# Fitting a helical minibinder to a Pseudomonas immunoglobulin-like domain

How does a helical protein grip a surface that is neither simply oily nor simply polar? This site, on an immunoglobulin-like domain-containing protein from an unclassified Pseudomonas, set a tyrosine and a tryptophan among small hydroxyl groups and charges of both signs. Covering such rings can be favorable, but stripping water from their polar neighbors carries a cost.

Target sequence: MAKLTATETVSEGGQITYTVTLTNKDGLPINSHSALTLTLSDCKTVITVPANGTTGSVTVTAPDNVYSGANAPVEQSLKYVSGADAWKFEQLTLDETKVSTEVTDEPG

Starting minibinder, 81 residues: SRAAAERADLERYAREAAGMIRELRRLKQQGRRREADRLMSRIFDLMPAYNSPEHRRAFRRNPDLMNENIALEDEVVALNN

Predicted complex (target, then binder):
């Protein structure tokens, strides 16, 4: 199973870190594979889990929308997994639960 | 038969995906970002339907199509800059 996590809160223009973790059905790390690529629901953001790695991450800049009020949360979910070994894992499933990052007004 | 229907479905998917990826490459080369983004979204509406455990088993039964699918995936990732 692949699970996505994200930074909970950032200011406008701040950094959101998305992390993917690979676990087996017992919740233990999976670490015997070629490199895997995960594409998020925006169809643009990509996370690479290196060969034999259990985690991968990417950092993106939060939207800078200071236009008159509250910023919408940034939502992402896992959309697709690719790589030569993606098809070999018996339980290679994606946890598509949305993760949400609150974007706050710039404090200073 | 089931095996023939399964293979025909994978071949149809492979043709559709390959066509979209060729068009995506063209749009990116032309700098047509909005159209490329829209097509990328359509590609990621199509490809996940063929990435289930059931479809992975179907691809393993058809290794030539599995290898083609891996190449298509690699190209999509490469174009996603």
């Amino acid at each position: 199973m692949a699970k996505l996590t994200a930074t909970e809160t950032v200011s406008e223009g701040g950094q959101i870190t998305y992390t993917v973790t690979l676990t087996n059905k017992d919740g233990l790390p999976i670490n015997s594979h070629s490199a895997l690529t995960l594409t998020l629901s925006d169809c643009k953001t990509v996370i690479t889990v290196p060969a034999n790695g259990t985690t991968g991450s990417v950092t993106v800049t939060a939207p800078d929308n200071v236009y008159s009020g509250a910023n919408a949360p940034v939502e992402q979910s896992l959309k697709y997994v690719s790589g030569a070994d993606a098809w070999k894992f018996e339980q290679l499933t994606l946890d598509e639960t949305k993760v949400s990052t609150e974007v706050t007004d710039e404090p200073g | 038969s089931r095996a023939a229907a399964e293979r025909a479905d994978l071949e149809r998917y492979a043709r559709e995906a390959a066509g979209m990826i060729r068009e995506l490459r063209r749009l990116k080369q032309q700098g047509r970002r909005r159209e490329a983004d829209r097509l990328m979204s359509r590609i990621f509406d199509l490809m996940p339907a063929y990435n289930s455990p059931e479809h992975r088993r179907a691809f393993r039964r058809n290794p030539d199509l599995m290898n083609e699918n891996i190449a298509l995936e690699d190209e999509v990732v490469a174009l996603n800059n």

All structures and outcomes here were predicted computationally, and none was tested in the laboratory. Each variant was made from the working design, initially the starting sequence, and compared with it. Mutations were carried forward only where stated, and residues belong to the binder unless labeled as the target's.

1. N69D and E73L were predicted to be severely damaging. On helix 4, Glu73 had hydrogen-bonded to target Tyr80 and rested against target Ser82, while Asn69 had grazed that same tyrosine. The variant could not be placed reliably on the target, so there were no new contacts to show which mutation was responsible.

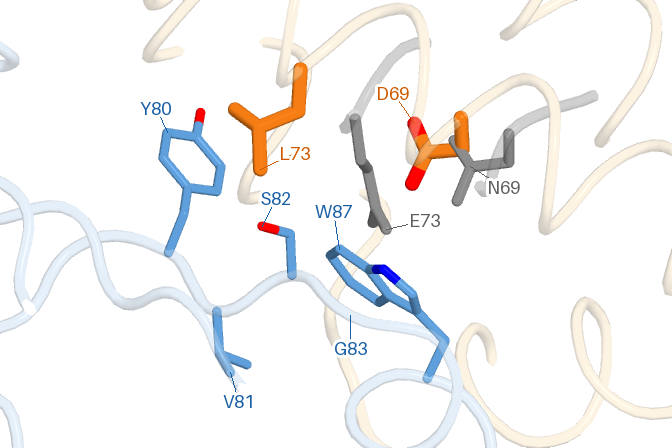
N69D and E73L near target Tyr80, Ser82 and Trp87, with old side chains gray, new ones orange and target residues blue. Each close-up shows one of several predicted models, with close polar atoms joined by dashes; the text follows the consensus of the predictions, so the two can differ.

2. With R56I and I70V, predicted affinity hardly moved. Ile56 still lay against target Trp87 but lacked arginine's hydrogen bond to the backbone of target Leu92. The shorter Val70 lost target Trp87 and only skimmed target Ala84, suggesting that these contacts had some slack.

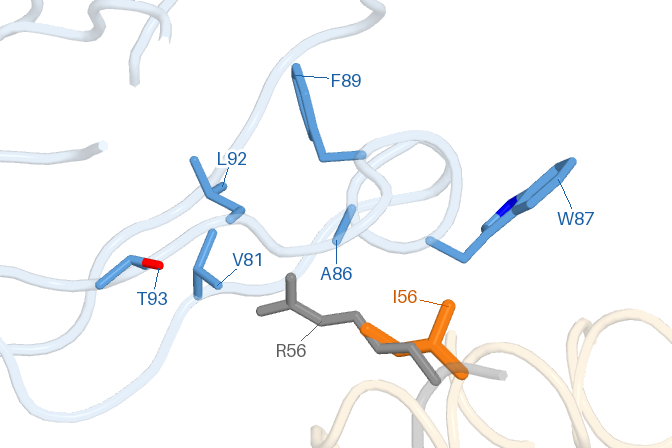
R56I beside target Trp87 and Leu92.

3. N51S and R60K were predicted to be tolerated. Ser51 gave up asparagine's hydrogen bond to the backbone of target Val81 and most of its contact with target Tyr80. Lys60, like the arginine before it, only brushed the surface around target Trp87.

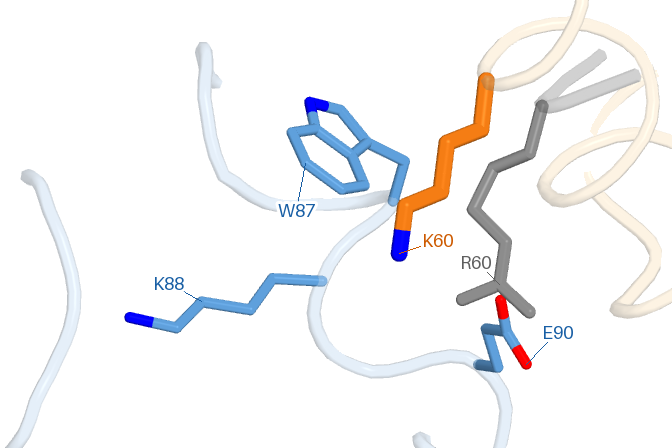
R60K near target Trp87, Lys88 and Glu90.

4. The variant with S41R and E73G was predicted to bind better, and it became the working design. Position 41 traded a faint contact with target Cys43 for one with target Asp42, and Gly73 lost the hydrogen bond to target Tyr80. Elsewhere, Asn51 reached target Trp87 and Arg60 hydrogen-bonded to the backbone of target Lys88. Removing glutamate may have spared the cost of burying a charge, although neither mutation was tested alone.

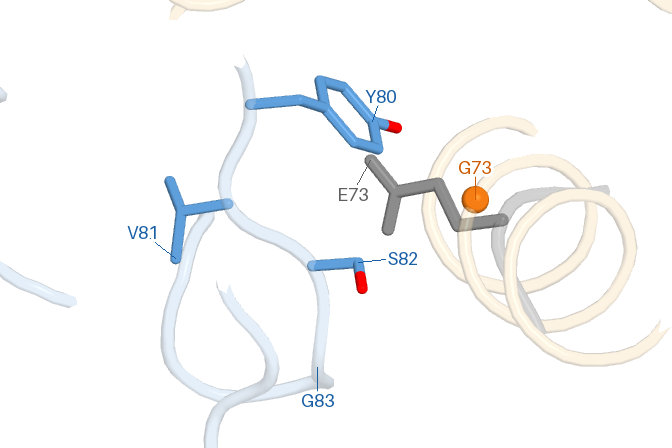
E73G opposite target Tyr80 and Ser82.

5. P48V and N80L raised predicted affinity, and both were kept. Val48 preserved proline's contact with target Lys79, while nearby Asp45 gained a salt bridge to that lysine. Leu80 exchanged a hydrogen bond to the backbone of target Cys43 for light contacts around it. Asn51 and Arg56 also lost hydrogen bonds to the target backbone. Replacing proline may have let helix 2 sit more favorably, outweighing those losses.

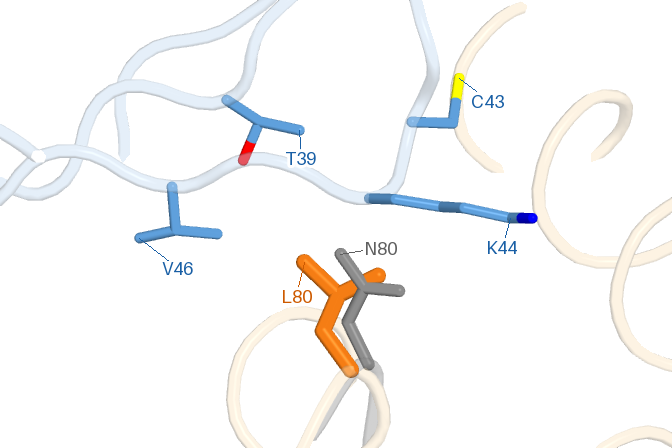
N80L among target Thr39, Cys43, Lys44 and Val46.

6. D45E with V77A was expected to give a weaker binder. Glu45 kept the negative charge but lost the salt bridge to target Lys79, perhaps because its extra length misplaced the carboxylate. Ala77 scarcely reached target Thr37, which valine had covered. Either loss could have mattered.

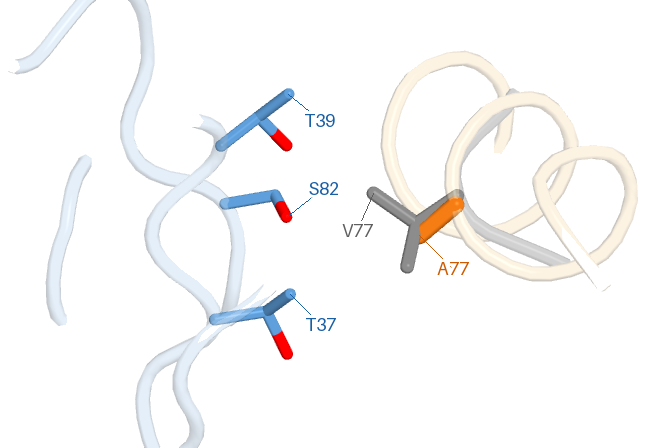
V77A near target Thr37, Thr39 and Ser82.

7. After D45I and R60K, predicted affinity fell sharply. Uncharged Ile45 could not pair with target Lys79 and found no lasting contact. Lys60 grazed target Glu90, where arginine had had no steady partner. Since R60K had been tolerated in variant 3, the missing salt bridge was the likelier cause.

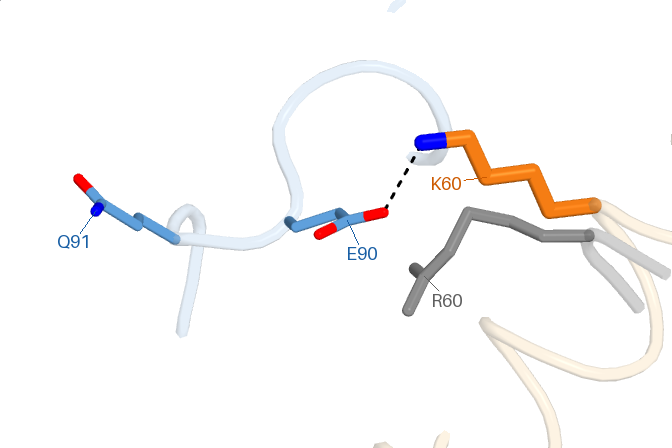
R60K beside target Glu90 and Gln91.

8. M40I and N69Q were predicted to be advantageous and joined the working design. Ile40, like methionine, only skimmed target Cys43. Gln69, one carbon longer than asparagine, turned two marginal contacts into a hydrogen bond with target Tyr80 and close contact with target Trp87. Arg60 also formed a salt bridge with target Glu90, while Phe44 left target Lys79. Glutamine's reach was a plausible explanation, though its effect was not isolated.

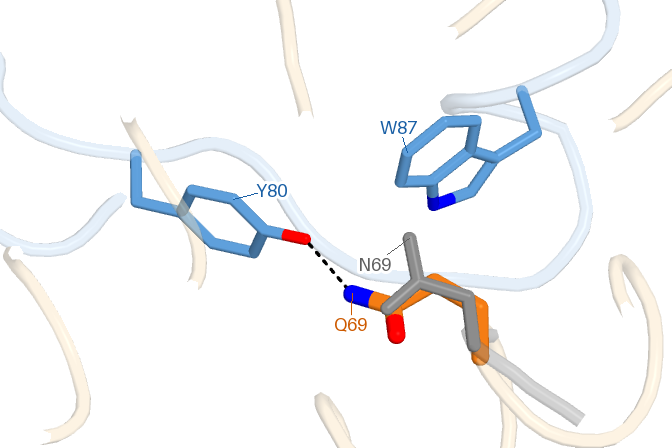
N69Q with target Tyr80 and Trp87.

9. N51S and V76L were predicted to be harmless. Serine loosened the contact with target Tyr80, which Val48 now met, and Arg60 lost its salt bridge. Neither valine nor leucine at position 76 engaged the target steadily, so the added bulk apparently went unused.

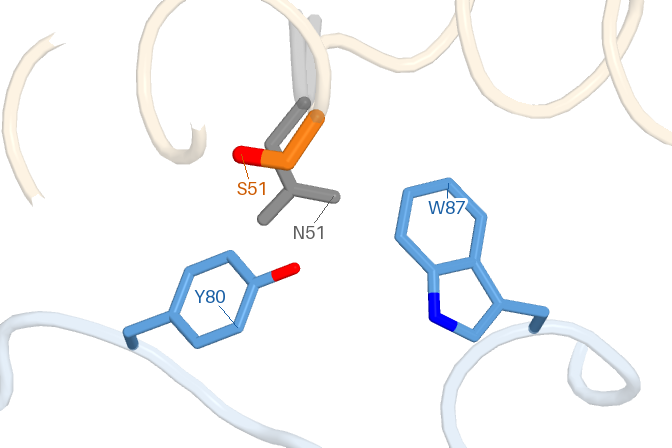
N51S near target Tyr80 and Trp87.

10. The F44M and Q69N variant was predicted to bind worse. Met44 retained phenylalanine's contacts with target Thr39, Cys43 and Tyr80 and added target Lys79. Asn69 stayed against target Trp87 but lost the hydrogen bond to target Tyr80. That loss may have been costly, as may swapping a rigid ring for a flexible chain.

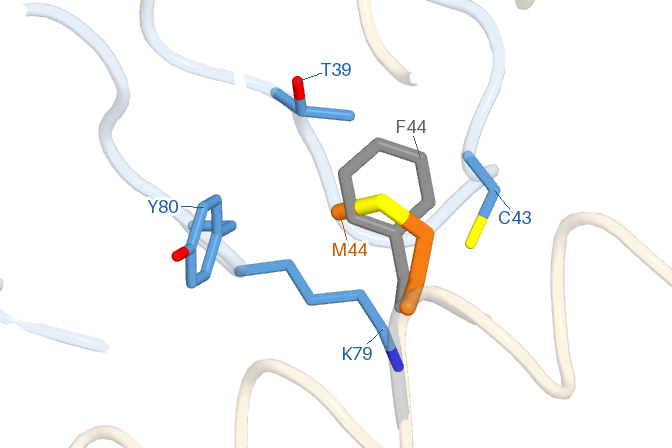
F44M among target Thr39, Cys43, Lys79 and Tyr80.

11. N51S and G73F left predicted affinity about level. Where glycine had hardly touched, Phe73 spread across target Thr37, Tyr80 and Ser82, and position 51 shifted from target Tyr80 to target Trp87. However, Ile70 lost its contacts with target Ala84 and Trp87, possibly canceling the gain. Room for phenylalanine here suggested that bulk alone did not explain variant 1.

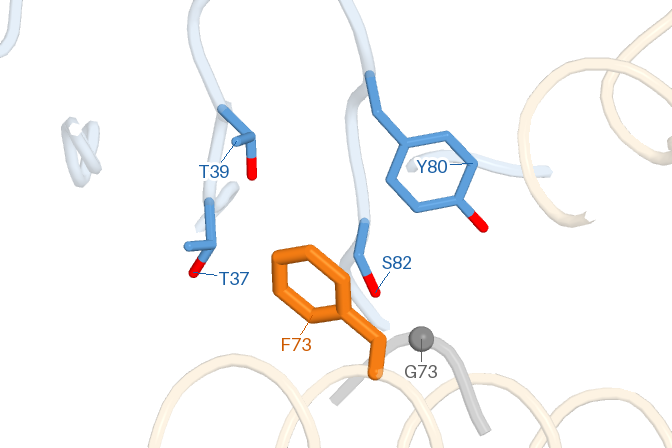
G73F opposite target Thr37, Tyr80 and Ser82.

12. F44Y and L80N were predicted to be neutral. Tyr44 kept the ring's contacts and added a hydrogen bond to target Thr39, while Asn80 regained its bond to the backbone of target Cys43. Arg60 lost its salt bridge. The new hydrogen bonds may merely have repaid the cost of taking polar groups out of water.

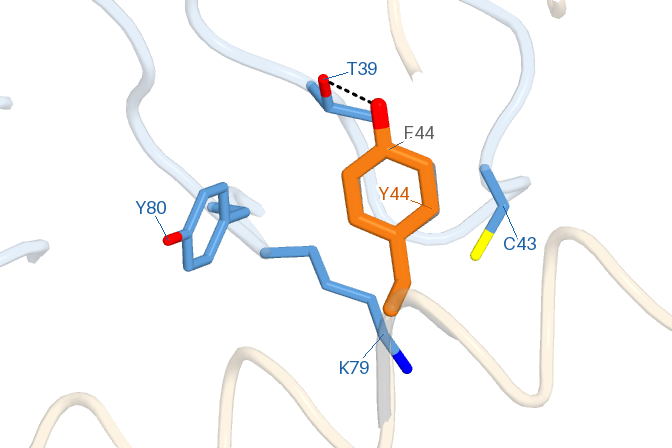
F44Y beside target Thr39, Cys43 and Tyr80.

13. With D37E and V77L, the design was expected to bind about as well as before. Glu37 maintained the salt bridge to target Lys44, and Leu77 covered target Thr37 as valine had. Both longer side chains seemed to do the same jobs, and a new salt bridge from Arg57 to target Glu90 brought no evident benefit.

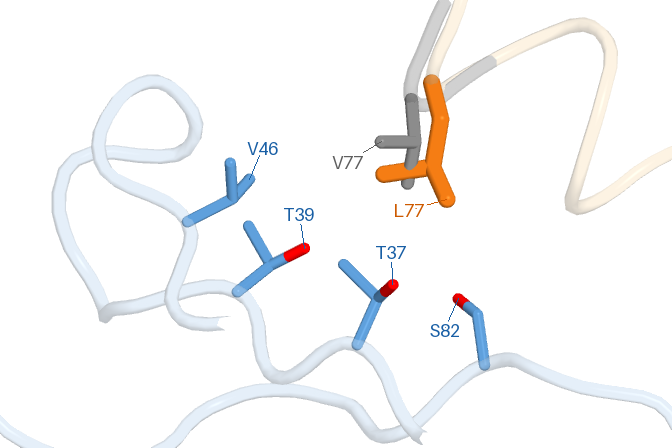
V77L near target Thr37, Thr39, Val46 and Ser82.

14. M47W and I70Y were predicted to be very harmful. Met47 had rested on target Tyr80, and Ile70 on target Ala84 and Trp87. Larger rings may have crowded these spots, but no dependable model of the complex emerged to confirm it.

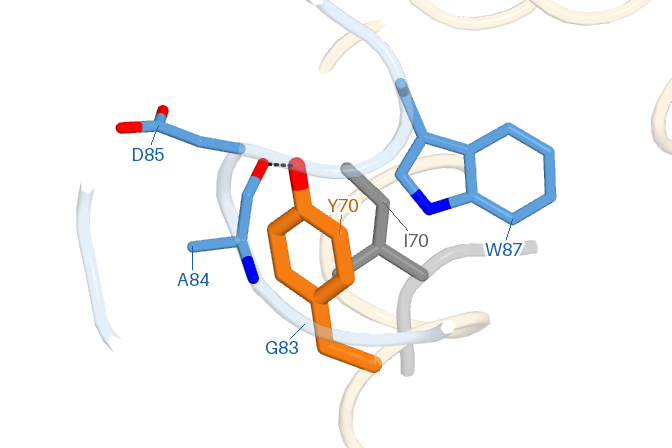
I70Y beside target Ala84 and Trp87.

15. Predicted affinity after N51S and F59H was essentially unchanged. His59 lay against target Trp87 as phenylalanine had, suggesting that a smaller, more polar ring could serve. Ser51 again drew back from target Tyr80 as Val48 made contact with it.

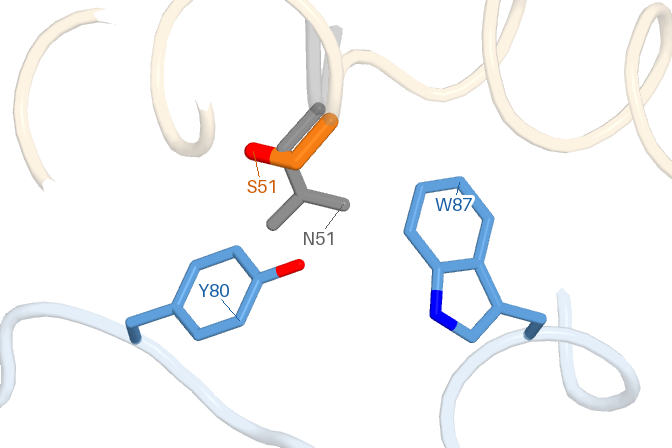
N51S alongside target Tyr80 and Trp87.

16. R41N and Q69L lowered predicted affinity. Arg41 had by now been hydrogen-bonding to the backbone of target Ser41 and leaning on target Cys43, whereas Asn41 barely reached that loop. Leu69 still met target Trp87 but could not hydrogen-bond to target Tyr80, and Arg60 fitted less closely against target Glu90. As in variant 10, losing Gln69 was a plausible cause, though the accompanying mutation could have contributed.

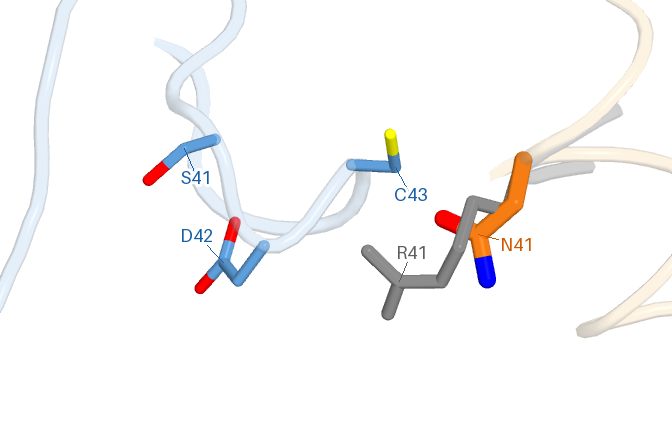
R41N near target Ser41, Asp42 and Cys43.

The best design was variant 8, which carried M40I, S41R, P48V, N69Q, E73G and N80L. It was predicted to bind far better than the starting design, and its interface was modeled with confidence.

Final sequence: SRAAAERADLERYAREAAGMIRELRRLKQQGRRREADRLIRRIFDLMVAYNSPEHRRAFRRNPDLMNEQIALGDEVVALLN

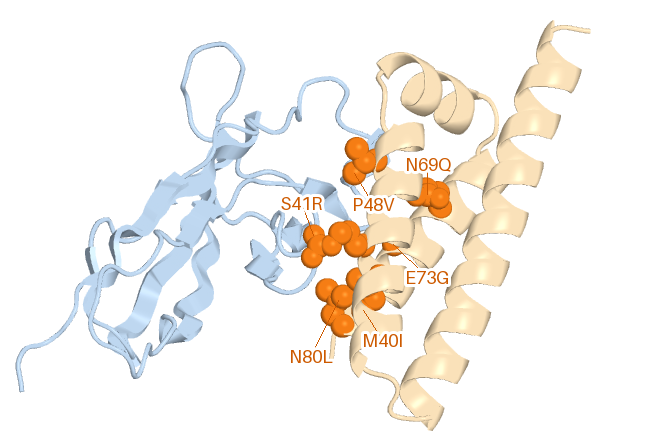
The final complex, with the target pale blue, the binder pale orange and side chains that differ from the start as orange spheres.

The predictions favored a binder that covered both target rings with side chains of suitable size. Phe44, Met47 and Asn51 surrounded target Tyr80, while Arg56, Phe59, Met66 and Ile70 met target Trp87. Gln69 linked the two patches, apparently needing both its length and its polar tip. Around them, the favored arrangement had aspartate at 45 for target Lys79, either acidic residue at 37 for target Lys44, arginine at 41 reaching the target backbone, and valine or leucine at 77 over target Thr37. Position 44 accepted phenylalanine or tyrosine, and position 73 glycine or phenylalanine, while Asn51 and the Arg60 salt bridge seemed dispensable.

Because mutations came in pairs, these preferences remained inferences. The predictions argued against replacing Asp45 or Gln69, shortening residues 41 or 77, and putting large aromatic rings at 47 and 70 together.